Side-chain chemistry at an antibody interface with a UPF0033 protein

The target is a UPF0033 domain-containing protein from Alphaproteobacteria.

Target sequence: MTESPDLRLDLRGLRCPLPVLRLEATLRAAAPGTRIELSTDDPLAKIDIPHAARQGGHECRCLIDGEVCVFEVTKAEGAP

Starting antibody Fv, numbered sequentially along each chain: VH: QITLKESGPTLVKPTQTLTLTCTFSGFSLTTSGIGVSWIRQPPGKALEWLASIFSIDGKLYNPSLKSRLTVTKDTSKNQVVLTMTNMDPVDTATYYCARLDEFLFDYWGQGTLVTVSS VL: DIQMTQSPSSLSTSVGDRVTITCRASQDIVIFLAWYQQKPGKAPKLLIYDATNLQSGVASRFSGSGSGTDFTFTISSLQPEDVATYFCQQDIKLPWTFGQGTKLEIK

Structure prediction before any mutation:
Amino acid sequence: MTESPDLRLDLRGLRCPLPVLRLEATLRAAAPGTRIELSTDDPLAKIDIPHAARQGGHECRCLIDGEVCVFEVTKAEGAP
Amino acid sequence: QITLKESGPTLVKPTQTLTLTCTFSGFSLTTSGIGVSWIRQPPGKALEWLASIFSIDGKLYNPSLKSRLTVTKDTSKNQVVLTMTNMDPVDTATYYCARLDEFLFDYWGQGTLVTVSS
Amino acid sequence: DIQMTQSPSSLSTSVGDRVTITCRASQDIVIFLAWYQQKPGKAPKLLIYDATNLQSGVASRFSGSGSGTDFTFTISSLQPEDVATYFCQQDIKLPWTFGQGTKLEIK
Repeated sequence: MTESPDLRLDLRGLRCPLPVLRLEATLRAAAPGTRIELSTDDPLAKIDIPHAARQGGHECRCLIDGEVCVFEVTKAEGAP
Repeated sequence: QITLKESGPTLVKPTQTLTLTCTFSGFSLTTSGIGVSWIRQPPGKALEWLASIFSIDGKLYNPSLKSRLTVTKDTSKNQVVLTMTNMDPVDTATYYCARLDEFLFDYWGQGTLVTVSS
Repeated sequence: DIQMTQSPSSLSTSVGDRVTITCRASQDIVIFLAWYQQKPGKAPKLLIYDATNLQSGVASRFSGSGSGTDFTFTISSLQPEDVATYFCQQDIKLPWTFGQGTKLEIK
């Protein structure tokens, strides 16, 4: 059963560098374990979002892969 | 200390092209997530975001004005230049440049009033 | 475009009074709202970001609250130097848009 995210970010219409900047800022403000669902239609963000999340030590999985991609990013339990 | 200053003409005739330069100090357009934005304010009206340029090659334009706007940078001179074509009296406004720290306009120039009239 | 509507458009009150200004977004902007102060003839100054976070160097009498579409800006005890126009701005969707402003005066 898929659980609801703690935060939903609709980043459609935004282009590089904004989607990654928004994700990183949101992760800095979130408590460890926070689940963030984000959507993007930026071709570069589809590659850059999972990369940025994993570089920060966070989990990232692609829920929907199409013209609009939906990612779930979970803030790592030990991350600041 | 971070400062920004707008320079350029204060009077422009309809149909002419406006070129404004933002000269800044106290930061560089070399830091990820840092940029410079142009925002204008017509007399007695709300602020309107025009364009932004980041340290990396990201440029953003207000869609309603995109065909008229060009933003460029010279990182070595700490300058950002806005060009706006086909000026009209409705474009009369105070034009500001501001530092863009990710999504925040945290430091602003004093602004320059540009009047568009015959 | 996301429209930002402020209430009231102007306000006249006394030193020491609590001031409350509201901002409504035409779409859900989560928490991505900033508040600015603009004194006459001067550039705007960022006071609050992400709805509630006080910018460095800003007096603690300023605060913000809200999420979604309804946001509130508060001055706990009005000071003479707070005479200005205050406006909100959303930063989640392009074009980034500003409220029309609330002009604050002292009686």

All structures and binding outcomes here are computed predictions, not laboratory measurements.

Heavy-chain E102D, in CDR-H3, is predicted to be harmful relative to the starting design. The glutamate lies against target L21 and forms a salt bridge with target R28, both in a helical region. Aspartate keeps the charge but is one methylene shorter, so it may be unable to lie along the leucine and still reach the arginine. The mutant cannot be placed reliably on the target, which leaves this an inference. The starting design remains the current lead.

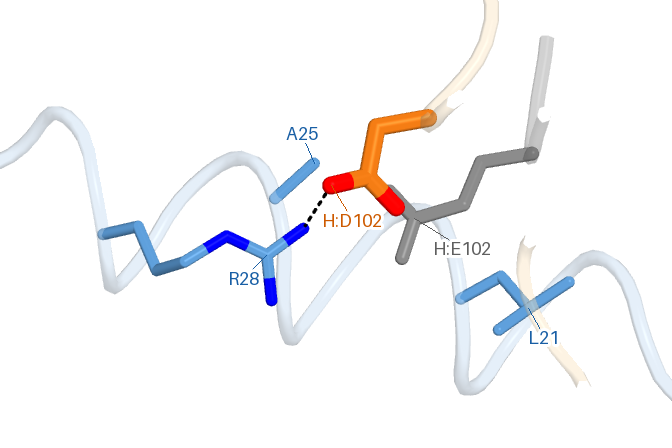
Heavy-chain E102D, with the old side chain in gray, the new one in orange, and target L21, A25 and R28 in blue. Here and below, any dashes link polar atoms that lie close in one sampled model; some don't hold up in repeat predictions, and the text doesn't count them.

Heavy-chain F103N scores far below the current lead. This CDR-H3 phenylalanine rests against target L18, L21 and R22, where the leucines and the aliphatic stem of the arginine offer a largely nonpolar surface. A small polar amide is probably a poor match for that surface, although there is no dependable model of the mutant complex to show it.

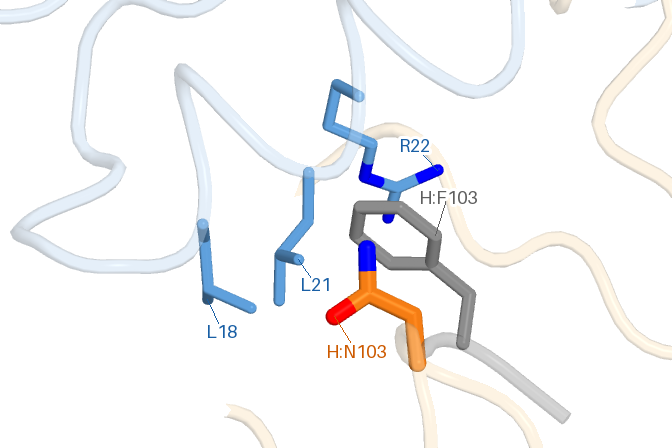
Heavy-chain F103N beside target L18, L21 and R22.

Heavy-chain F103L is predicted to be neutral. Leucine keeps the contacts with target L21 and R22 but gives up L18. Elsewhere, heavy-chain F54 loses target L18 and heavy-chain E102 loses target L21, while light-chain F32 gains target T26 and light-chain D50 forms a salt bridge with target R28. A hydrophobic replacement seems adequate in this background, perhaps because the gains offset the losses. The current lead keeps its phenylalanine.

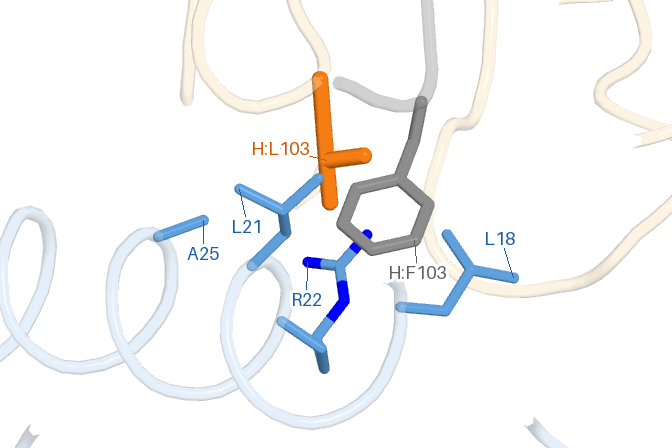
Heavy-chain F103L with target L18, L21, R22 and A25.

For heavy-chain E102N, the predicted effect is negative. Asparagine lacks the charge that pairs glutamate with target R28 and has less chain to lay against target L21. Its position in the complex is uncertain. Since aspartate also falls short, charge alone appears insufficient here, and the reach of glutamate probably matters.

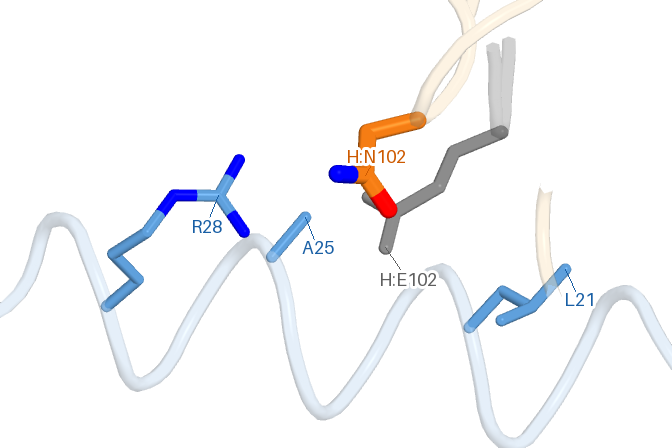
Heavy-chain E102N near target L21, A25 and R28.

Light-chain K93Y, in CDR-L3, is predicted to be deleterious. The lysine forms a salt bridge with target D10, on a strand, and donates hydrogen bonds to the backbone of target D10 and R12. No trustworthy arrangement emerges for the mutant, but an uncharged ring would not be expected to replace a flexible, positive side chain beside an aspartate.

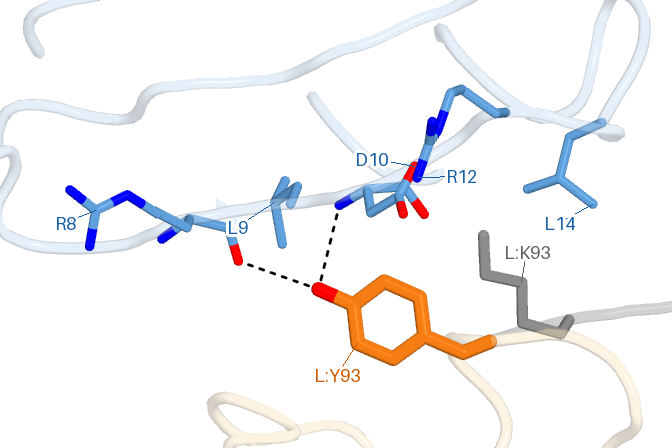
Light-chain K93Y with target R8, L9, D10, R12 and L14.

Light-chain W96F scores below the current lead. The tryptophan, also in CDR-L3, sits against target L18, a leucine it shares with heavy-chain F54, L60 and F103 and light-chain L94. The smaller ring of phenylalanine may leave a gap in this hydrophobic enclosure, though the mutant's geometry is too uncertain to confirm that.

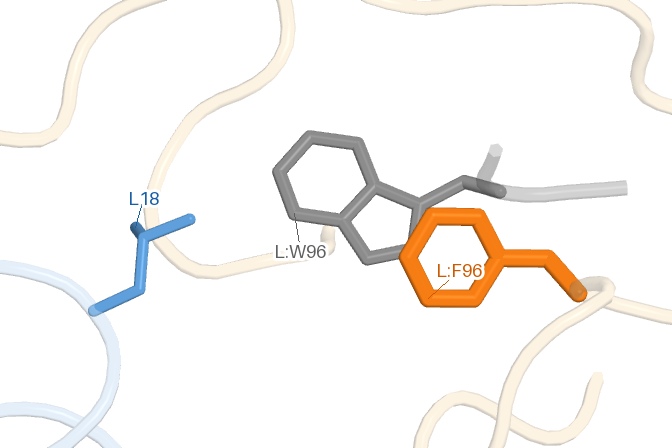
Light-chain W96F next to target L18.

Heavy-chain G58S, in CDR-H2, is predicted to be beneficial. Glycine only grazes C16 and P17 in a target loop, whereas serine makes a hydrogen bond to the backbone of C16. Loops often leave backbone polar groups available, and a short hydroxyl side chain can plausibly use one without crowding its neighbors. This mutant becomes the current lead.

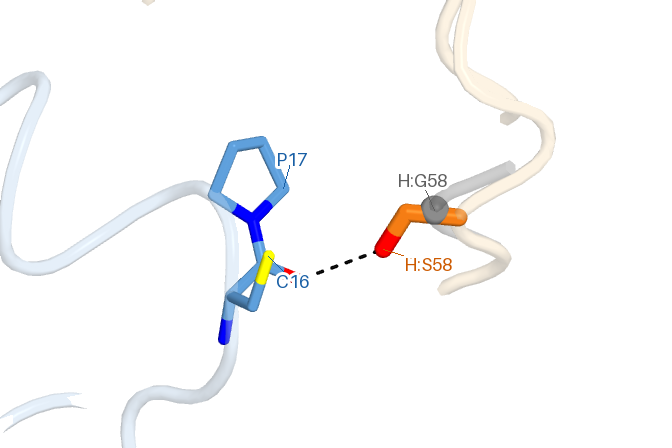
Heavy-chain G58S beside target C16 and P17.

Light-chain W96M is predicted to be strongly damaging. A flexible, narrow side chain replaces the indole that covers target L18, and the model cannot settle on a bound arrangement. With phenylalanine also unfavorable, the likely lesson is that hydrophobicity is not enough at this position, which seems to need the broad, rigid face of tryptophan.

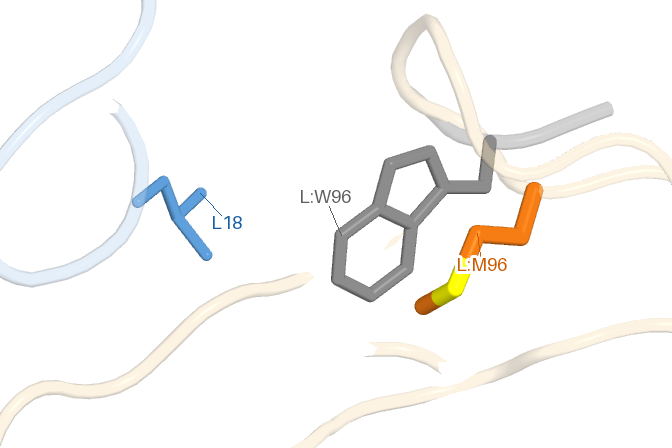
Light-chain W96M next to target L18.

The predicted effect of light-chain F32D, in CDR-L1, is strongly negative. Phenylalanine contacts target L9 and R22. An aspartate might look like a natural partner for the arginine, but no reliable structure supports such a pairing. Losing the ring probably costs more than the charge can return.

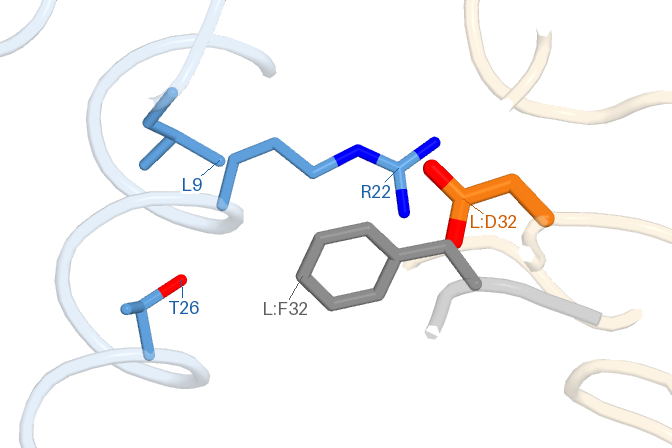
Light-chain F32D with target L9, R22 and T26.

Light-chain L94V is predicted to be harmful. Leucine spans L14 in the target loop and L18 in the helical region, while valine only brushes L14. Heavy-chain I56 picks up target C16, and light-chain F32 picks up target A25 and T26. However, heavy-chain F54 comes away from target P17 and L21, and heavy-chain E102 loses its salt bridge to target R28. Shortening a central side chain thus appears to disturb the fit of both antibody chains.

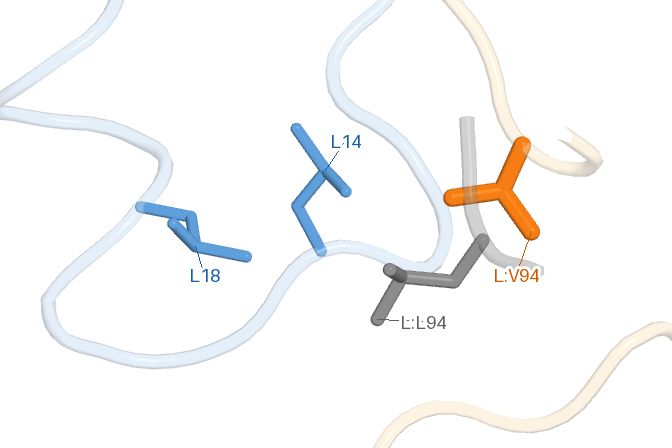
Light-chain L94V near target L14 and L18.

Heavy-chain F54S scores far below the current lead. The CDR-H2 phenylalanine covers target P17, L18 and L21, a hydrophobic patch where loop meets helix. Serine is presumably too small and polar to cover it, although where the mutant would sit remains unresolved.

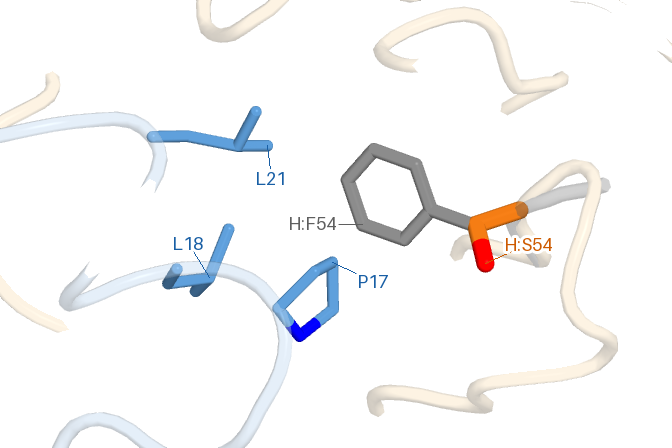
Heavy-chain F54S, with the mutant laid onto the earlier design's pose, beside target P17, L18 and L21.

Light-chain K93Y, now in the background of heavy-chain G58S, again has a negative predicted effect. The lysine's salt bridge and backbone hydrogen bond to target D10 give way to a tyrosine that hydrogen-bonds to the backbone of target R8 and leans on L9. The antibody shifts on the target. Heavy-chain L60 gains target L14, and light-chain F32 and I92 gain target A25 and R22, respectively. Meanwhile heavy-chain F54 loses target P17 and L21, and heavy-chain I56 loses P17. The new contacts apparently fail to repay the lost charge pair and the loosened CDR-H2.

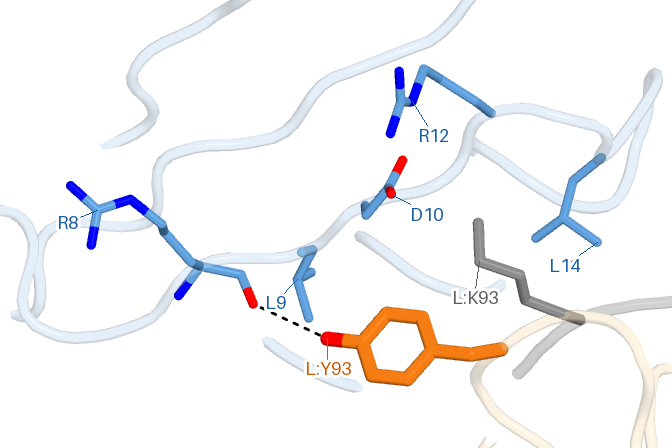
Light-chain K93Y among target R8, L9, D10, R12 and L14.

Heavy-chain S55W is predicted to be helpful. Serine has no persistent contact with the target, but tryptophan reaches target P17 and L21, while neighboring heavy-chain F54 gives up L21. Aromatic faces fit well against proline rings, and fuller coverage of this nonpolar patch is the likely benefit. The mutation joins heavy-chain G58S in the current lead.

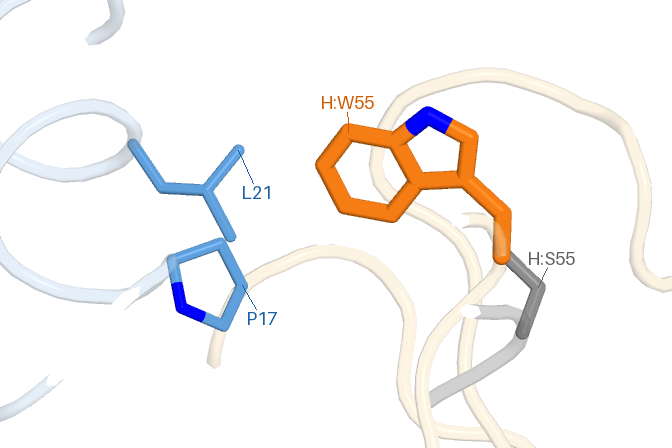
Heavy-chain S55W with target P17 and L21.

Heavy-chain S58M is predicted to be deleterious. Methionine trades the hydrogen bond to the backbone of target C16 for nonpolar contact with target P17 and L18. Those residues already have partners, and heavy-chain F54 now loses P17 while light-chain L94 and W96 both lose L18. The longer side chain seems to compete with existing packing, so serine stays.

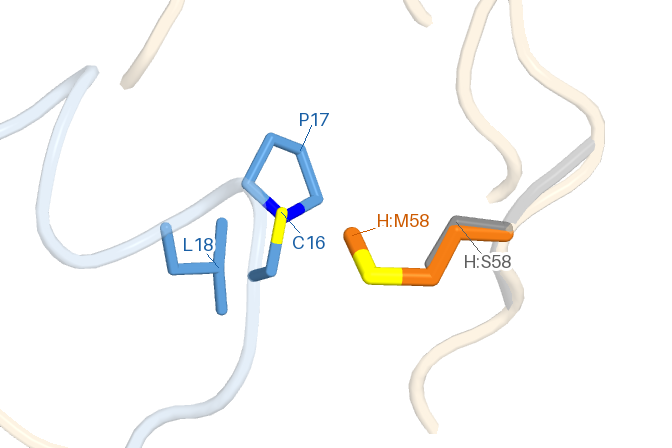
Heavy-chain S58M, with the old binder laid onto the new pose, beside target C16, P17 and L18.

Light-chain F32Y scores above the current lead. Tyrosine stays against target R22 but no longer touches target L9, and light-chain K93 loses its hydrogen bond to the backbone of target D10. These changes are all losses, so the contacts do not explain the result. The tyrosine is carried forward with both heavy-chain mutations.

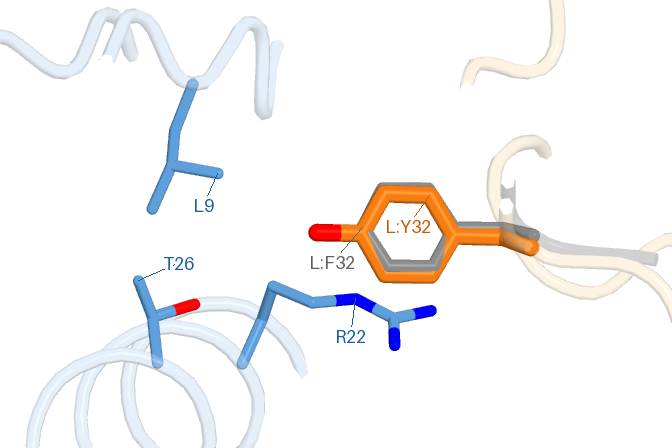
Light-chain F32Y near target L9, R22 and T26.

Heavy-chain F103L, made in this updated lead, is predicted to be severely damaging. As before, leucine holds target L21 and R22 and lets go of L18. Heavy-chain E102 again loses target L21, but this time it also lies close to the like charge of target E24, and light-chain K93 loses its hydrogen bond to the backbone of target R12. Heavy-chain F54 regains target L21 and light-chain Y32 reaches target L9, apparently without making up the difference. Charge repulsion and the missing hydrogen bond may explain why a mutation tolerated in one background is costly in another.

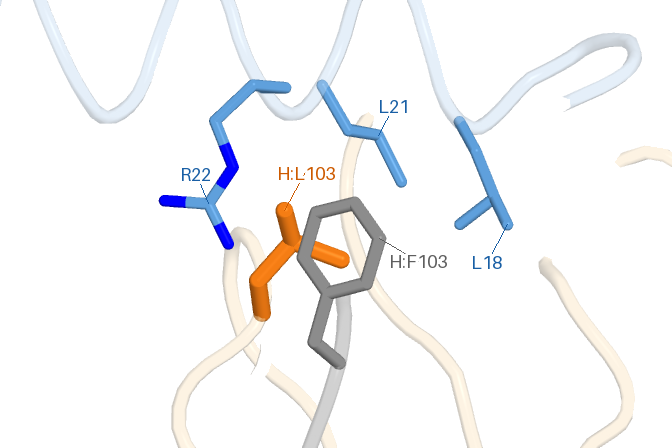
Heavy-chain F103L beside target L18, L21 and R22.

For light-chain I92D, the predicted effect is positive. Isoleucine makes only glancing contact with target L14 and R22. Aspartate forms a salt bridge with R22 and hydrogen-bonds to it through its own backbone, joining light-chain D91 at that arginine. In addition, heavy-chain F103 reaches target L14, and light-chain L94 gains contact with target R15 and a backbone-to-backbone hydrogen bond with target G13. The added charge pair plausibly seats CDR-L3 closer to the target loop. This mutant takes over as the current lead.

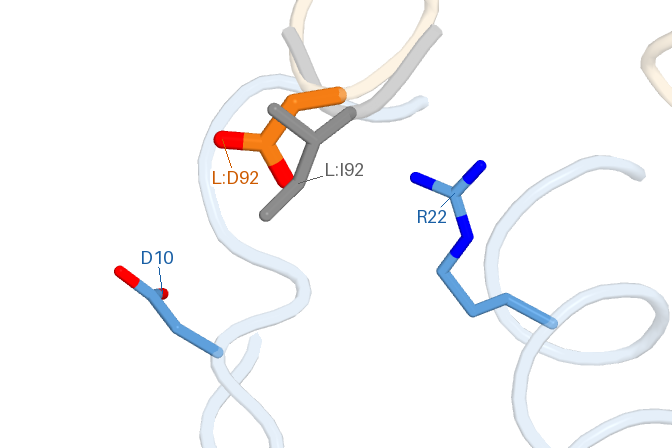
Light-chain I92D with target D10 and R22.

Light-chain Y32V is predicted to be very harmful. Where tyrosine lies against target R22, valine hardly reaches it. Light-chain D92 loses both its salt bridge and its hydrogen bond to that arginine, and heavy-chain F103 loses target L14, though light-chain K93 gains packing with target R12. Together with the aspartate mutant at position 32, this suggests that an aromatic ring is needed here, perhaps to hold the arginine in place for its acidic partners. Tyrosine is retained.

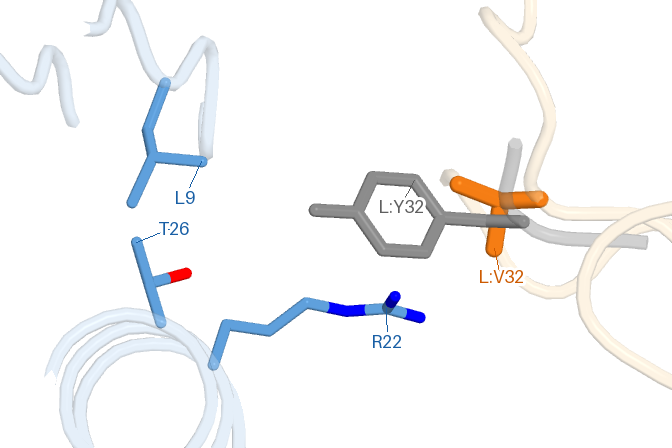
Light-chain Y32V near target L9, R22 and T26.

The best design overall carries heavy-chain S55W/G58S and light-chain F32Y/I92D. It scores far above the starting design, and its interface is modelled with confidence.

Its sequence: VH: QITLKESGPTLVKPTQTLTLTCTFSGFSLTTSGIGVSWIRQPPGKALEWLASIFWIDSKLYNPSLKSRLTVTKDTSKNQVVLTMTNMDPVDTATYYCARLDEFLFDYWGQGTLVTVSS VL: DIQMTQSPSSLSTSVGDRVTITCRASQDIVIYLAWYQQKPGKAPKLLIYDATNLQSGVASRFSGSGSGTDFTFTISSLQPEDVATYFCQQDDKLPWTFGQGTKLEIK

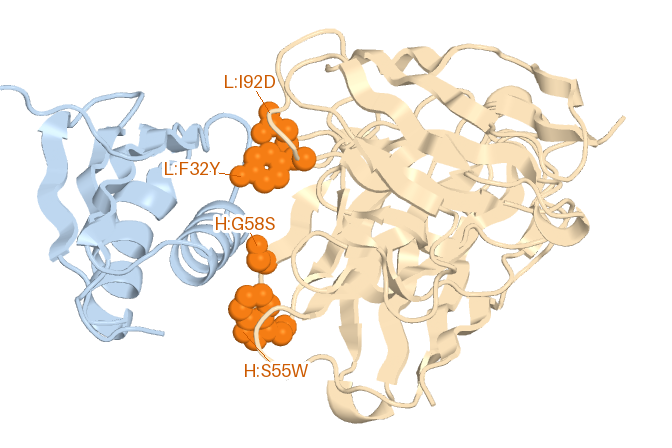
The whole final complex, with the target in pale blue, the antibody in pale orange, and the side chains that differ from the start as orange spheres.

The predictions favor a binder that covers the hydrophobic patch of target P17, L18 and L21 with large nonpolar side chains. That means aromatic rings at heavy-chain 54, 55 and 103, tryptophan at light-chain 96, and a leucine at light-chain 94 long enough to span target L14 and L18. At target R22 they favor an aromatic ring from light-chain 32, preferably tyrosine, with aspartate at light-chain 92 alongside the existing D91. Around this core, the preferred polar residues are glutamate at heavy-chain 102 for target R28, lysine at light-chain 93 for target D10, and serine at heavy-chain 58 for the backbone of target C16.

The predictions argue against shrinking the core side chains or swapping them for small polar ones, and even leucine at heavy-chain 103 is tolerated in only one of the two backgrounds tried. They also disfavor shortening the glutamate, replacing the lysine with tyrosine, and putting a long hydrophobic side chain at heavy-chain 58, where the nearby target surface is already covered.